How do you get a grip on a site that is part greasy, part charged and part bare backbone? That is the problem posed by ShcF, a type III chaperone from Pseudomonas, where a proline-rich loop lies alongside a strand and helices bearing both kinds of charge. Our binder is a nanobody. Every structure and every effect on binding here is computed, not measured.

Here is the target: MKTNFDRWVDALIARYKLPTPPGKQFEDEVYRFMVNDDIPVKIYGERDGCIYLHSTLGAYQDKYEGFSRELLQANDFSLKKTCLILGLDNQYNLILHARLLPADIEGAQGVASFEHFIDSSSAIKNHFNLK

And here is the starting nanobody: EVQLVESGGGLVQAGESLRLSCAASGSISGISGYGWYRQPPGKQREGVAAIGDRGISQYAESVKGRFAISKANAKNTVYLQMNSLRPEDTAVYYCKVEDDKDPYWGQGTQVTVSS

Folding the sequences together gives this model.
């Protein structure tokens, strides 16, 4: 029986017209995409009702005065934004990640949630000129 | 009806690169997604990479970082750049498209990587 996460993956594959590979490598709970050959994106399945998106935007370096402050401002509170979090991983890469509710991946909302995430990833990467 | 022709295979040494091409012809007006698959000797065909709309692509874990899929829509051609080749990459490589429900496959191109 397909989970909500499995149905979301199917909808994304259909939306982007990706051919389903024979013997595709099912990793329960994780699927990986590359956006514009530039931004790796992972989506994580429901392990305790949790659904996550993750992208790697580039290596963190202090580029100019106020750079870290601008990154923190990118996490500014908003009642109207999807809760996107800009942070650092253990290797000092800047990452964007989000936790989604099950309703966020249902039906047409699922594609919209993914597109918002990849568009936001691209916009942040471009704004800060990350590599 | 869609016809796919792969090219670019050959014999190479480990660590070298190859670029595969797959040209699509026929009733291709609705086709925008392409996949690369491979069949290692004595094994079942397995997915390698896929590319679709909005610059979205996927890779098998075993080739991520080494292989890159791309397409030229104006030429109805998909490419697979294979870098840092390993003996376990030896296989017949096939391209695939799907026209809604009907998969179309190429005849395959052999890639052999010697150690």
């Amino acid at each position: 029986m397909k989970t909500n996460f499995d149905r979301w993956v199917d909808a994304l594959i259909a939306r982007y017209k990706l051919p389903t590979p024979p013997g595709k490598q099912f990793e329960d709970e994780v699927y990986r995409f590359m956006v514009n050959d530039d931004i790796p994106v992972k989506i994580y399945g429901e392990r305790d009702g949790c659904i996550y998106l993750h992208s790697t935007l580039g290596a963190y370096q202090d580029k100019y005065e106020g750079f870290s402050r601008e990154l923190l401002q990118a996490n500014d509170f908003s009642l109207k934004k999807t809760c996107l979090i800009l942070g650092l991983d253990n290797q000092y890469n800047l990452i964007l990640h989000a936790r989604l509710l099950p309703a966020d991946i249902e039906g047409a909302q699922g594609v919209a949630s993914f597109e918002h995430f990849i568009d936001s990833s691209s916009a942040i990467k471009n704004h800060f000129n990350l590599k | 009806e869609v016809q796919l022709v792969e090219s670019g295979g050959g014999l190479v040494q480990a660590g070298e690169s190859l670029r595969l091409s797959c040209a699509a012809s026929g009733s291709i007006s609705g086709i925008s997604g392409y996949g690369w698959y491979r069949q290692p000797p004595g094994k079942q065909r397995e997915g390698v990479a896929a590319i679709g709309d909005r610059g979205i692509s996927q890779y098998a874990e075993s080739v991520k970082g080494r292989f890159a899929i791309s397409k030229a829509n104006a030429k109805n051609t998909v490419y697979l750049q294979m870098n840092s080749l390993r003996p376990e990459d030896t296989a017949v490589y096939y391209c695939k498209v799907e026209d809604d429900k009907d998969p179309y496959w190429g005849q395959g191109t052999q890639v052999t990587v010697s150690s």

Numbering runs sequentially along each chain, without an antibody scheme. In the starting model, our first working design, CDR2 makes most of the contacts, including backbone hydrogen bonds with target Tyr16, Met34 and Asn36.

## Mutant 1

We begin with p.Gly30Glu/p.Ala50Trp/p.Gly52Met/p.Asp53Thr, which is predicted to bind much worse. Originally, CDR2's Ala50 rests on target Pro19 and Asp53 on target Tyr16 and Lys17, while both glycines graze the same stretch. The mutant cannot be placed reliably. Crowding is plausible, but we cannot blame any single replacement.

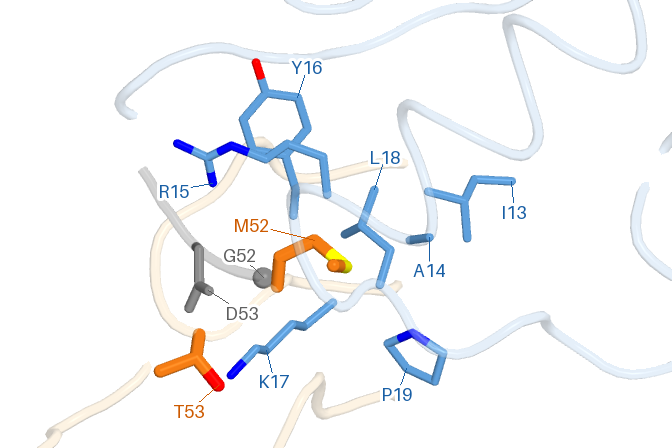
Here p.Asp53Thr/p.Gly52Met is laid onto the earlier pose near target Tyr16 to Pro19, with old side chains gray, new ones orange and target residues blue. Here and below, any dashes link polar atoms that lie close in one sampled model; a bond that most other predictions lack is treated as absent in the text.

## Mutant 2

With p.Gly35Arg in CDR1, predicted binding is reduced. Arginine lies against target Pro19, which glycine hardly reached, but binder Tyr37 loses its hydrogen bond to the target's Thr20 backbone, and binder Ile56 leaves target Val35. Accommodating the long side chain may cost more than it returns.

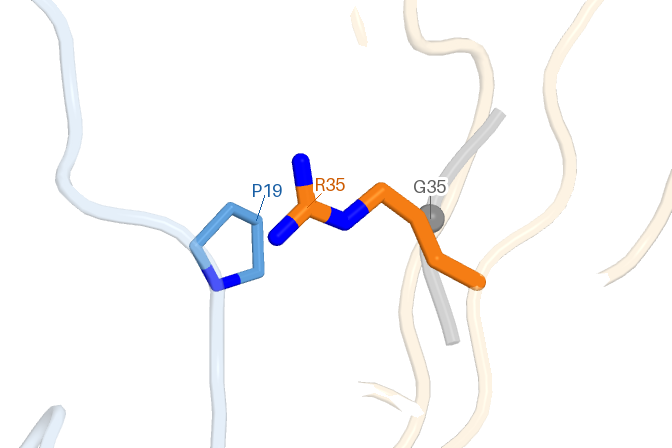
We see p.Gly35Arg beside target Pro19.

## Mutant 3

Next is p.Gly35Ala/p.Ile51Asp/p.Arg54Ile/p.Ser57Ala, and the modelled interaction gets much weaker, with no dependable pose. Binder positions 35 and 51 had only skimmed the target loop. In CDR2, however, Arg54 formed salt bridges with target Glu115 and Asp119, and the Ser57 hydroxyl bonded to the target's Met34 backbone. Their successors can do neither, although the effects are not separated here.

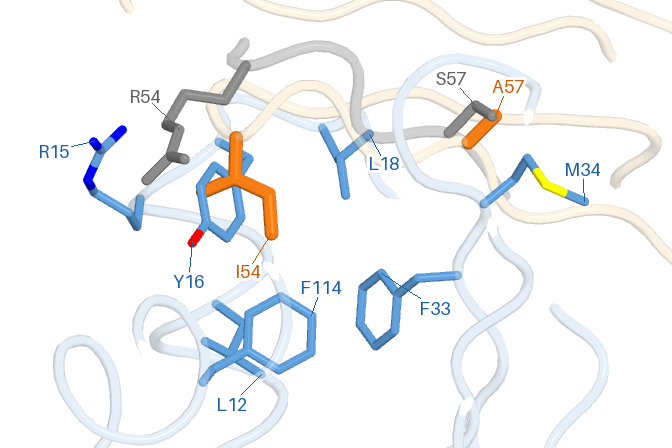
The earlier pose frames p.Arg54Ile/p.Ser57Ala near target Arg15, Tyr16, Phe33 and Met34.

## Mutant 4

With p.Ile51Trp/p.Gly52Ile, the modelled interface deteriorates sharply. The original CDR2 residues lightly brush the target between Tyr16 and Pro19, and the larger pair yields no trustworthy complex. Light contact, it seems, need not mean spare room.

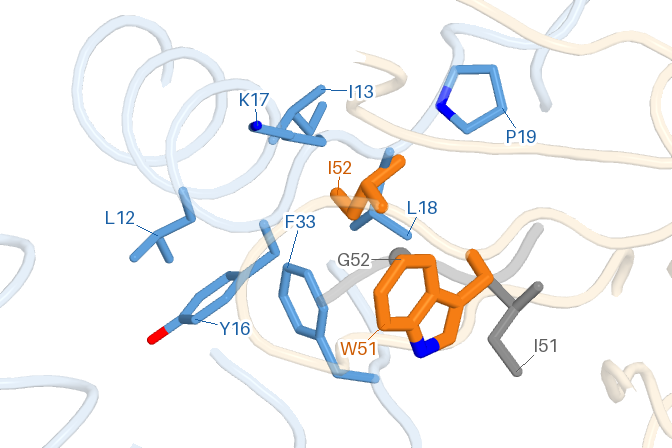
This overlay on the earlier pose shows p.Ile51Trp/p.Gly52Ile near target Tyr16 to Pro19.

## Mutant 5

Now take p.Gly33Pro/p.Tyr34Ser/p.Ala50Lys/p.Tyr59Phe, spanning CDR1 and CDR2. Predicted binding is greatly reduced. Among these binder residues, only Ala50 sat firmly against the target, at Pro19. Lysine may fit poorly there, or the new proline may distort CDR1, but without a reliable pose these remain guesses.

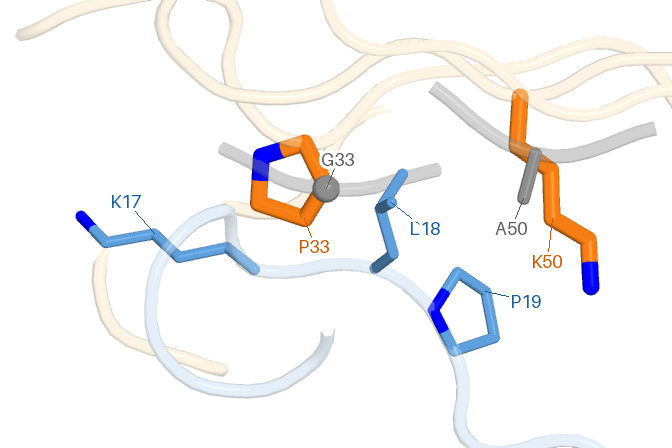
Target Lys17, Leu18 and Pro19 accompany p.Gly33Pro/p.Ala50Lys.

## Mutant 6

What about p.Arg54Trp alone? It is predicted to bind much worse, and no convincing arrangement emerges. The arginine lay against target Tyr16 while pairing with Glu115 and Asp119. Tryptophan adds bulk and removes charge, which probably suits this acidic helical patch badly.

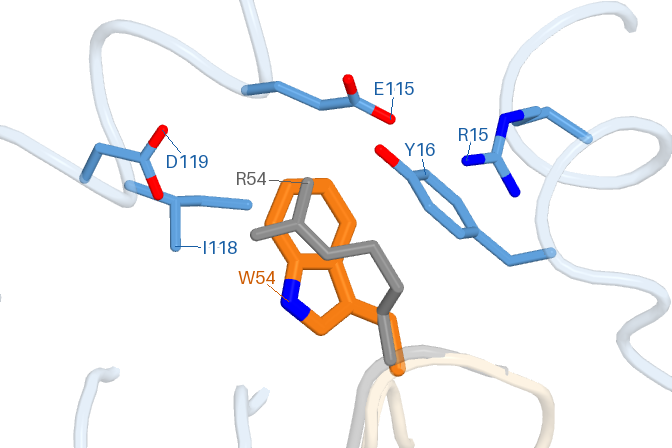
Here p.Arg54Trp appears with target Arg15, Tyr16, Glu115, Ile118 and Asp119.

## Mutant 7

With p.Gln58Trp, also in CDR2, the modelled interaction gets stronger. Glutamine touched target Leu18 and Phe33. Tryptophan lies along the target loop from Leu18 through Pro22 and hydrogen-bonds to the Pro19 backbone. Aromatic rings pair well with prolines, which likely outweighs losing the contacts of binder Tyr37 with the target's Thr20 backbone and binder Ile56 with target Val35. This becomes the working design.

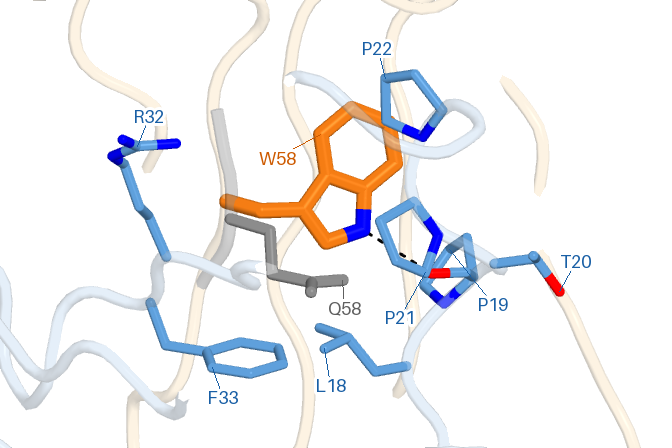
We see p.Gln58Trp with target Leu18 to Pro22, Arg32 and Phe33.

## Mutant 8

Adding p.Gly33Leu/p.Ile56Phe/p.Tyr59Trp/p.Glu98Asp makes the modelled interface deteriorate severely. Beforehand, binder Ile56 nestled against target Tyr16 and Phe33, binder Tyr59 against target Met34, and CDR3's Glu98 against target Pro19. Three side chains grow, so crowding is possible, but there is no credible pose to check.

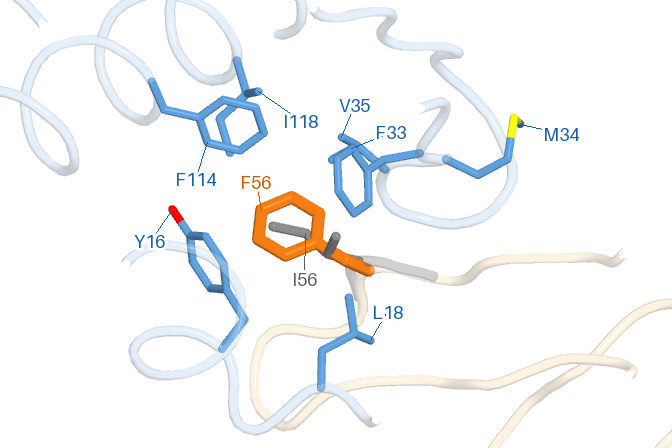
Laid onto the earlier pose, p.Ile56Phe appears among target Tyr16, Leu18, Phe33 and Val35.

## Mutant 9

The replacement p.Arg54Asn is predicted to bind worse. Asparagine keeps contact with target Tyr16 and avoids the like charge of target Arg15, but loses both salt bridges. Together with the tryptophan result, this suggests that positive charge here is worth the nearby repulsion.

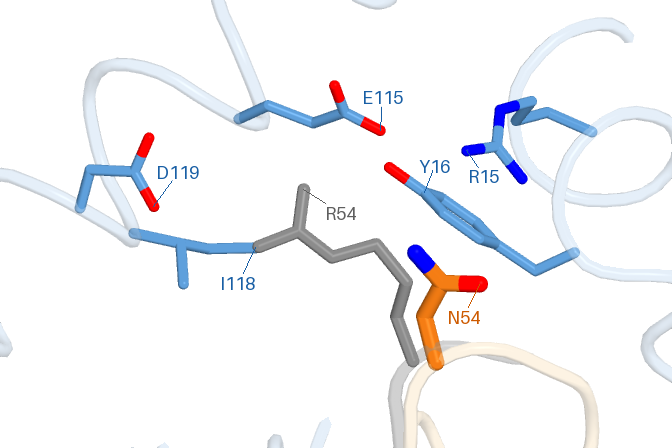
Target Arg15, Tyr16, Glu115 and Asp119 are drawn around p.Arg54Asn.

## Mutant 10

With p.Gly55Asn in CDR2, predicted binding is essentially unchanged. The backbone hydrogen bond with target Asn36 persists, and the new side chain leans on that residue without evident benefit. The working design keeps its glycine.

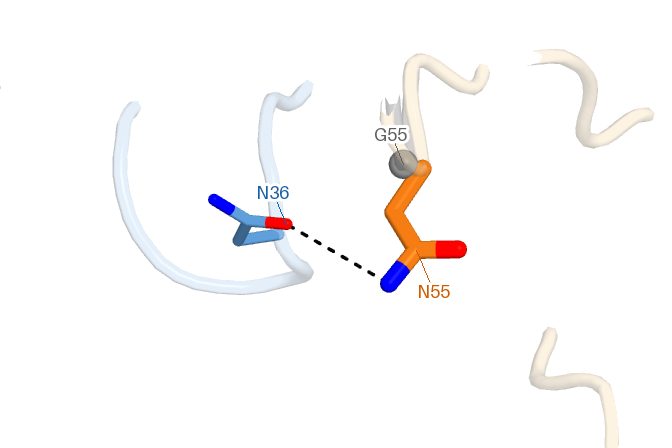
Here is p.Gly55Asn beside target Asn36.

## Mutant 11

At the same position, p.Gly55Ser leaves the modelled interaction about as strong. Serine likewise touches target Asn36 and preserves the backbone bond, suggesting that this position tolerates small polar side chains. It is not carried forward.

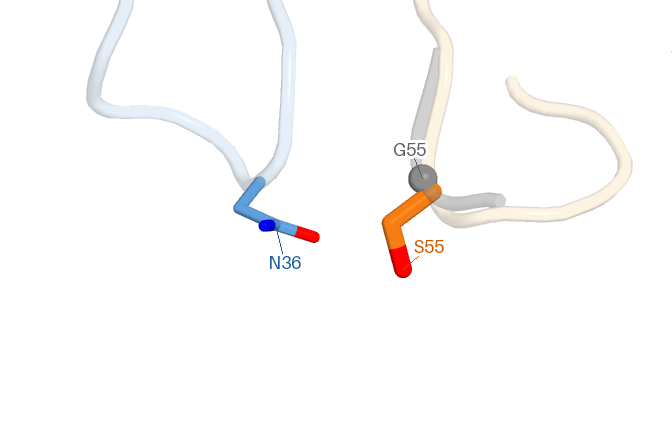
Target Asn36 is shown with p.Gly55Ser.

## Mutant 12

The pair p.Gly33Thr/p.Tyr59Asp is predicted to bind better. In CDR1, threonine hydrogen-bonds to the backbone of target Lys17, a residue glycine only grazed. In CDR2, aspartate trades tyrosine's contact with target Met34 for a salt bridge and a backbone hydrogen bond to target Arg32. Binder Asp53 also gains a salt bridge with target Lys17. Either replacement could be responsible, and both enter the working design.

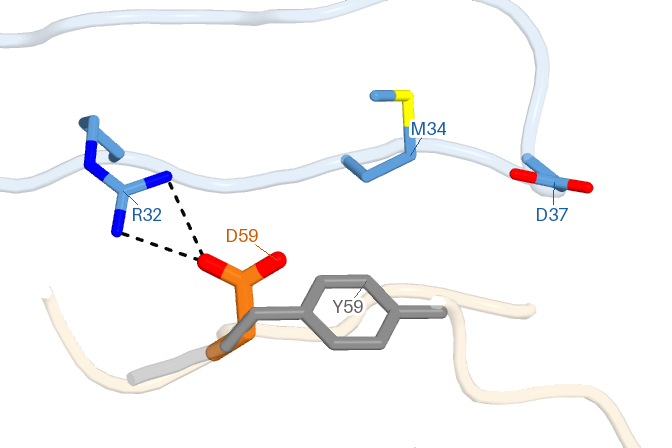
We see p.Tyr59Asp with target Arg32, Met34 and Asp37.

## Mutant 13

With p.Asp53Leu/p.Gly55Asn/p.Ile56Val/p.Asp100Thr, predicted binding is improved. Leucine gives up the salt bridge to target Lys17 but still lies against it and Tyr16, keeping the backbone bond. Asparagine adds a hydrogen bond to target Asn36, though it made little difference alone earlier. Valine retains target Tyr16, Phe33 and Val35 while releasing Leu18. Position 100, in CDR3, has no lasting contact either way. The contacts do not single out a cause, and all four replacements are carried forward.

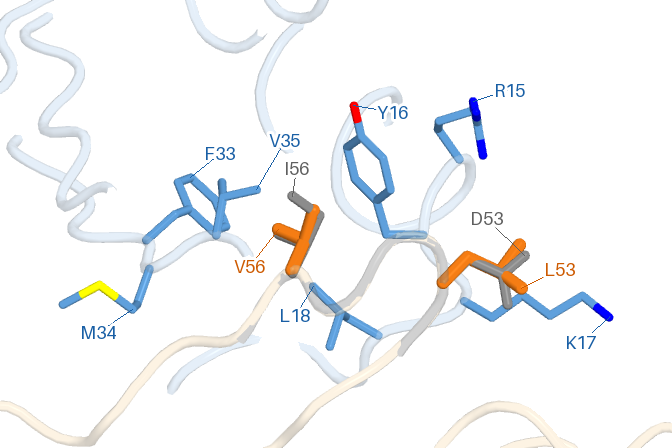
Here p.Asp53Leu/p.Ile56Val appears with target Tyr16, Lys17, Leu18, Phe33 and Val35.

## Mutant 14

After p.Thr33Ser/p.Ser57Ala, predicted binding is about unchanged. Binder Ser33 still bonds to the target's Lys17 backbone, though it loses touch with Leu18. Binder Ala57 lacks the hydroxyl but keeps the backbone pairing with target Met34, so that hydroxyl looks dispensable. The working design stays as it is.

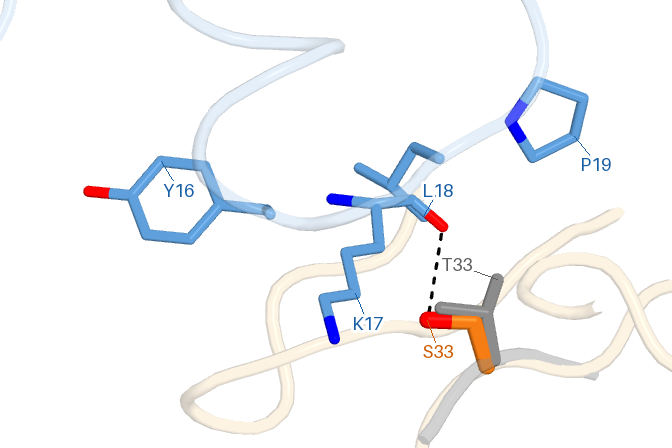
Target Tyr16 to Pro19 is drawn beside p.Thr33Ser.

## Mutant 15

With p.Thr33Ser/p.Trp58Gln/p.Asp59Tyr/p.Asp102Gln, the modelled interaction gets much weaker. Binder Ser33 keeps its hydrogen bond, and CDR3's position 102 makes no stable contact before or after. Positions 58 and 59, however, revert to their starting residues, surrendering the hold on target Pro19 to Pro22 and their bonds to target Arg32. Those reversions are the likeliest cause, and the mutant is set aside.

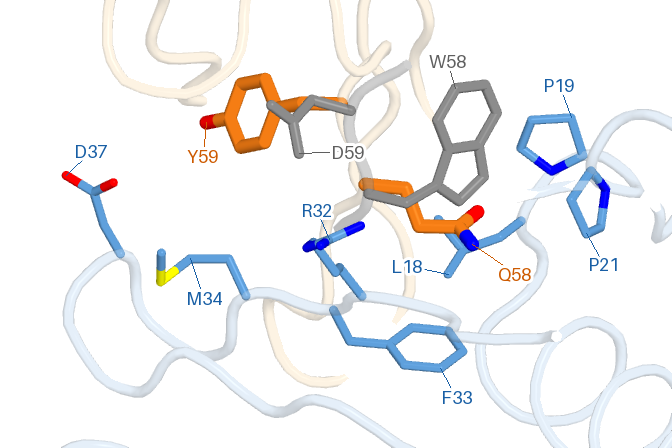
We see p.Trp58Gln/p.Asp59Tyr with target Leu18, Pro19, Pro21, Arg32, Phe33 and Met34.

## What this target wants

The best design overall is mutant 13, predicted to bind much better than the start. It carries p.Gly33Thr/p.Asp53Leu/p.Gly55Asn/p.Ile56Val/p.Gln58Trp/p.Tyr59Asp/p.Asp100Thr.

Its sequence is: EVQLVESGGGLVQAGESLRLSCAASGSISGISTYGWYRQPPGKQREGVAAIGLRNVSWDAESVKGRFAISKANAKNTVYLQMNSLRPEDTAVYYCKVEDTKDPYWGQGTQVTVSS

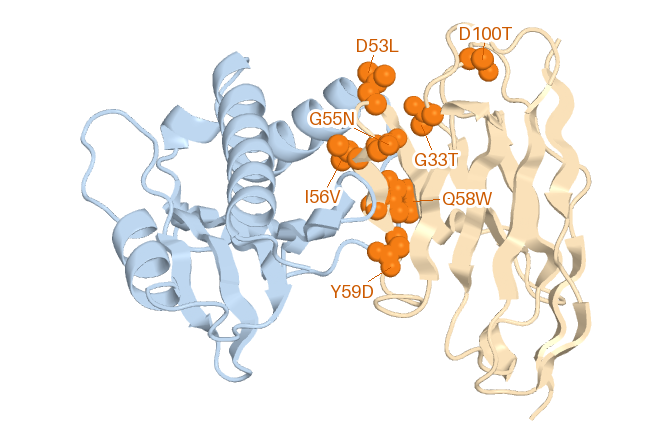
The whole final complex shows the target in pale blue and the binder in pale orange, with side chains that differ from the start as orange spheres.

The predictions favor an interface carried by CDR2, with the backbone at binder positions 53, 55 and 57 bonded to target Tyr16, Asn36 and Met34. Side chains there have some latitude: aspartate or leucine at 53, and small residues at 55 and 57. The clearest preferences are arginine at 54, facing the acidic helix, and tryptophan at 58, covering the proline-rich loop. With less certainty, because the replacements came in groups, the predictions also favor a branched aliphatic residue at 56, aspartate at 59 opposite target Arg32, and a small hydroxyl side chain at 33 for the target's Lys17 backbone.

They argue against removing the charge at binder position 54 or putting arginine at 35. Large replacements at 50 to 52 also look risky, though they were only tried in combination.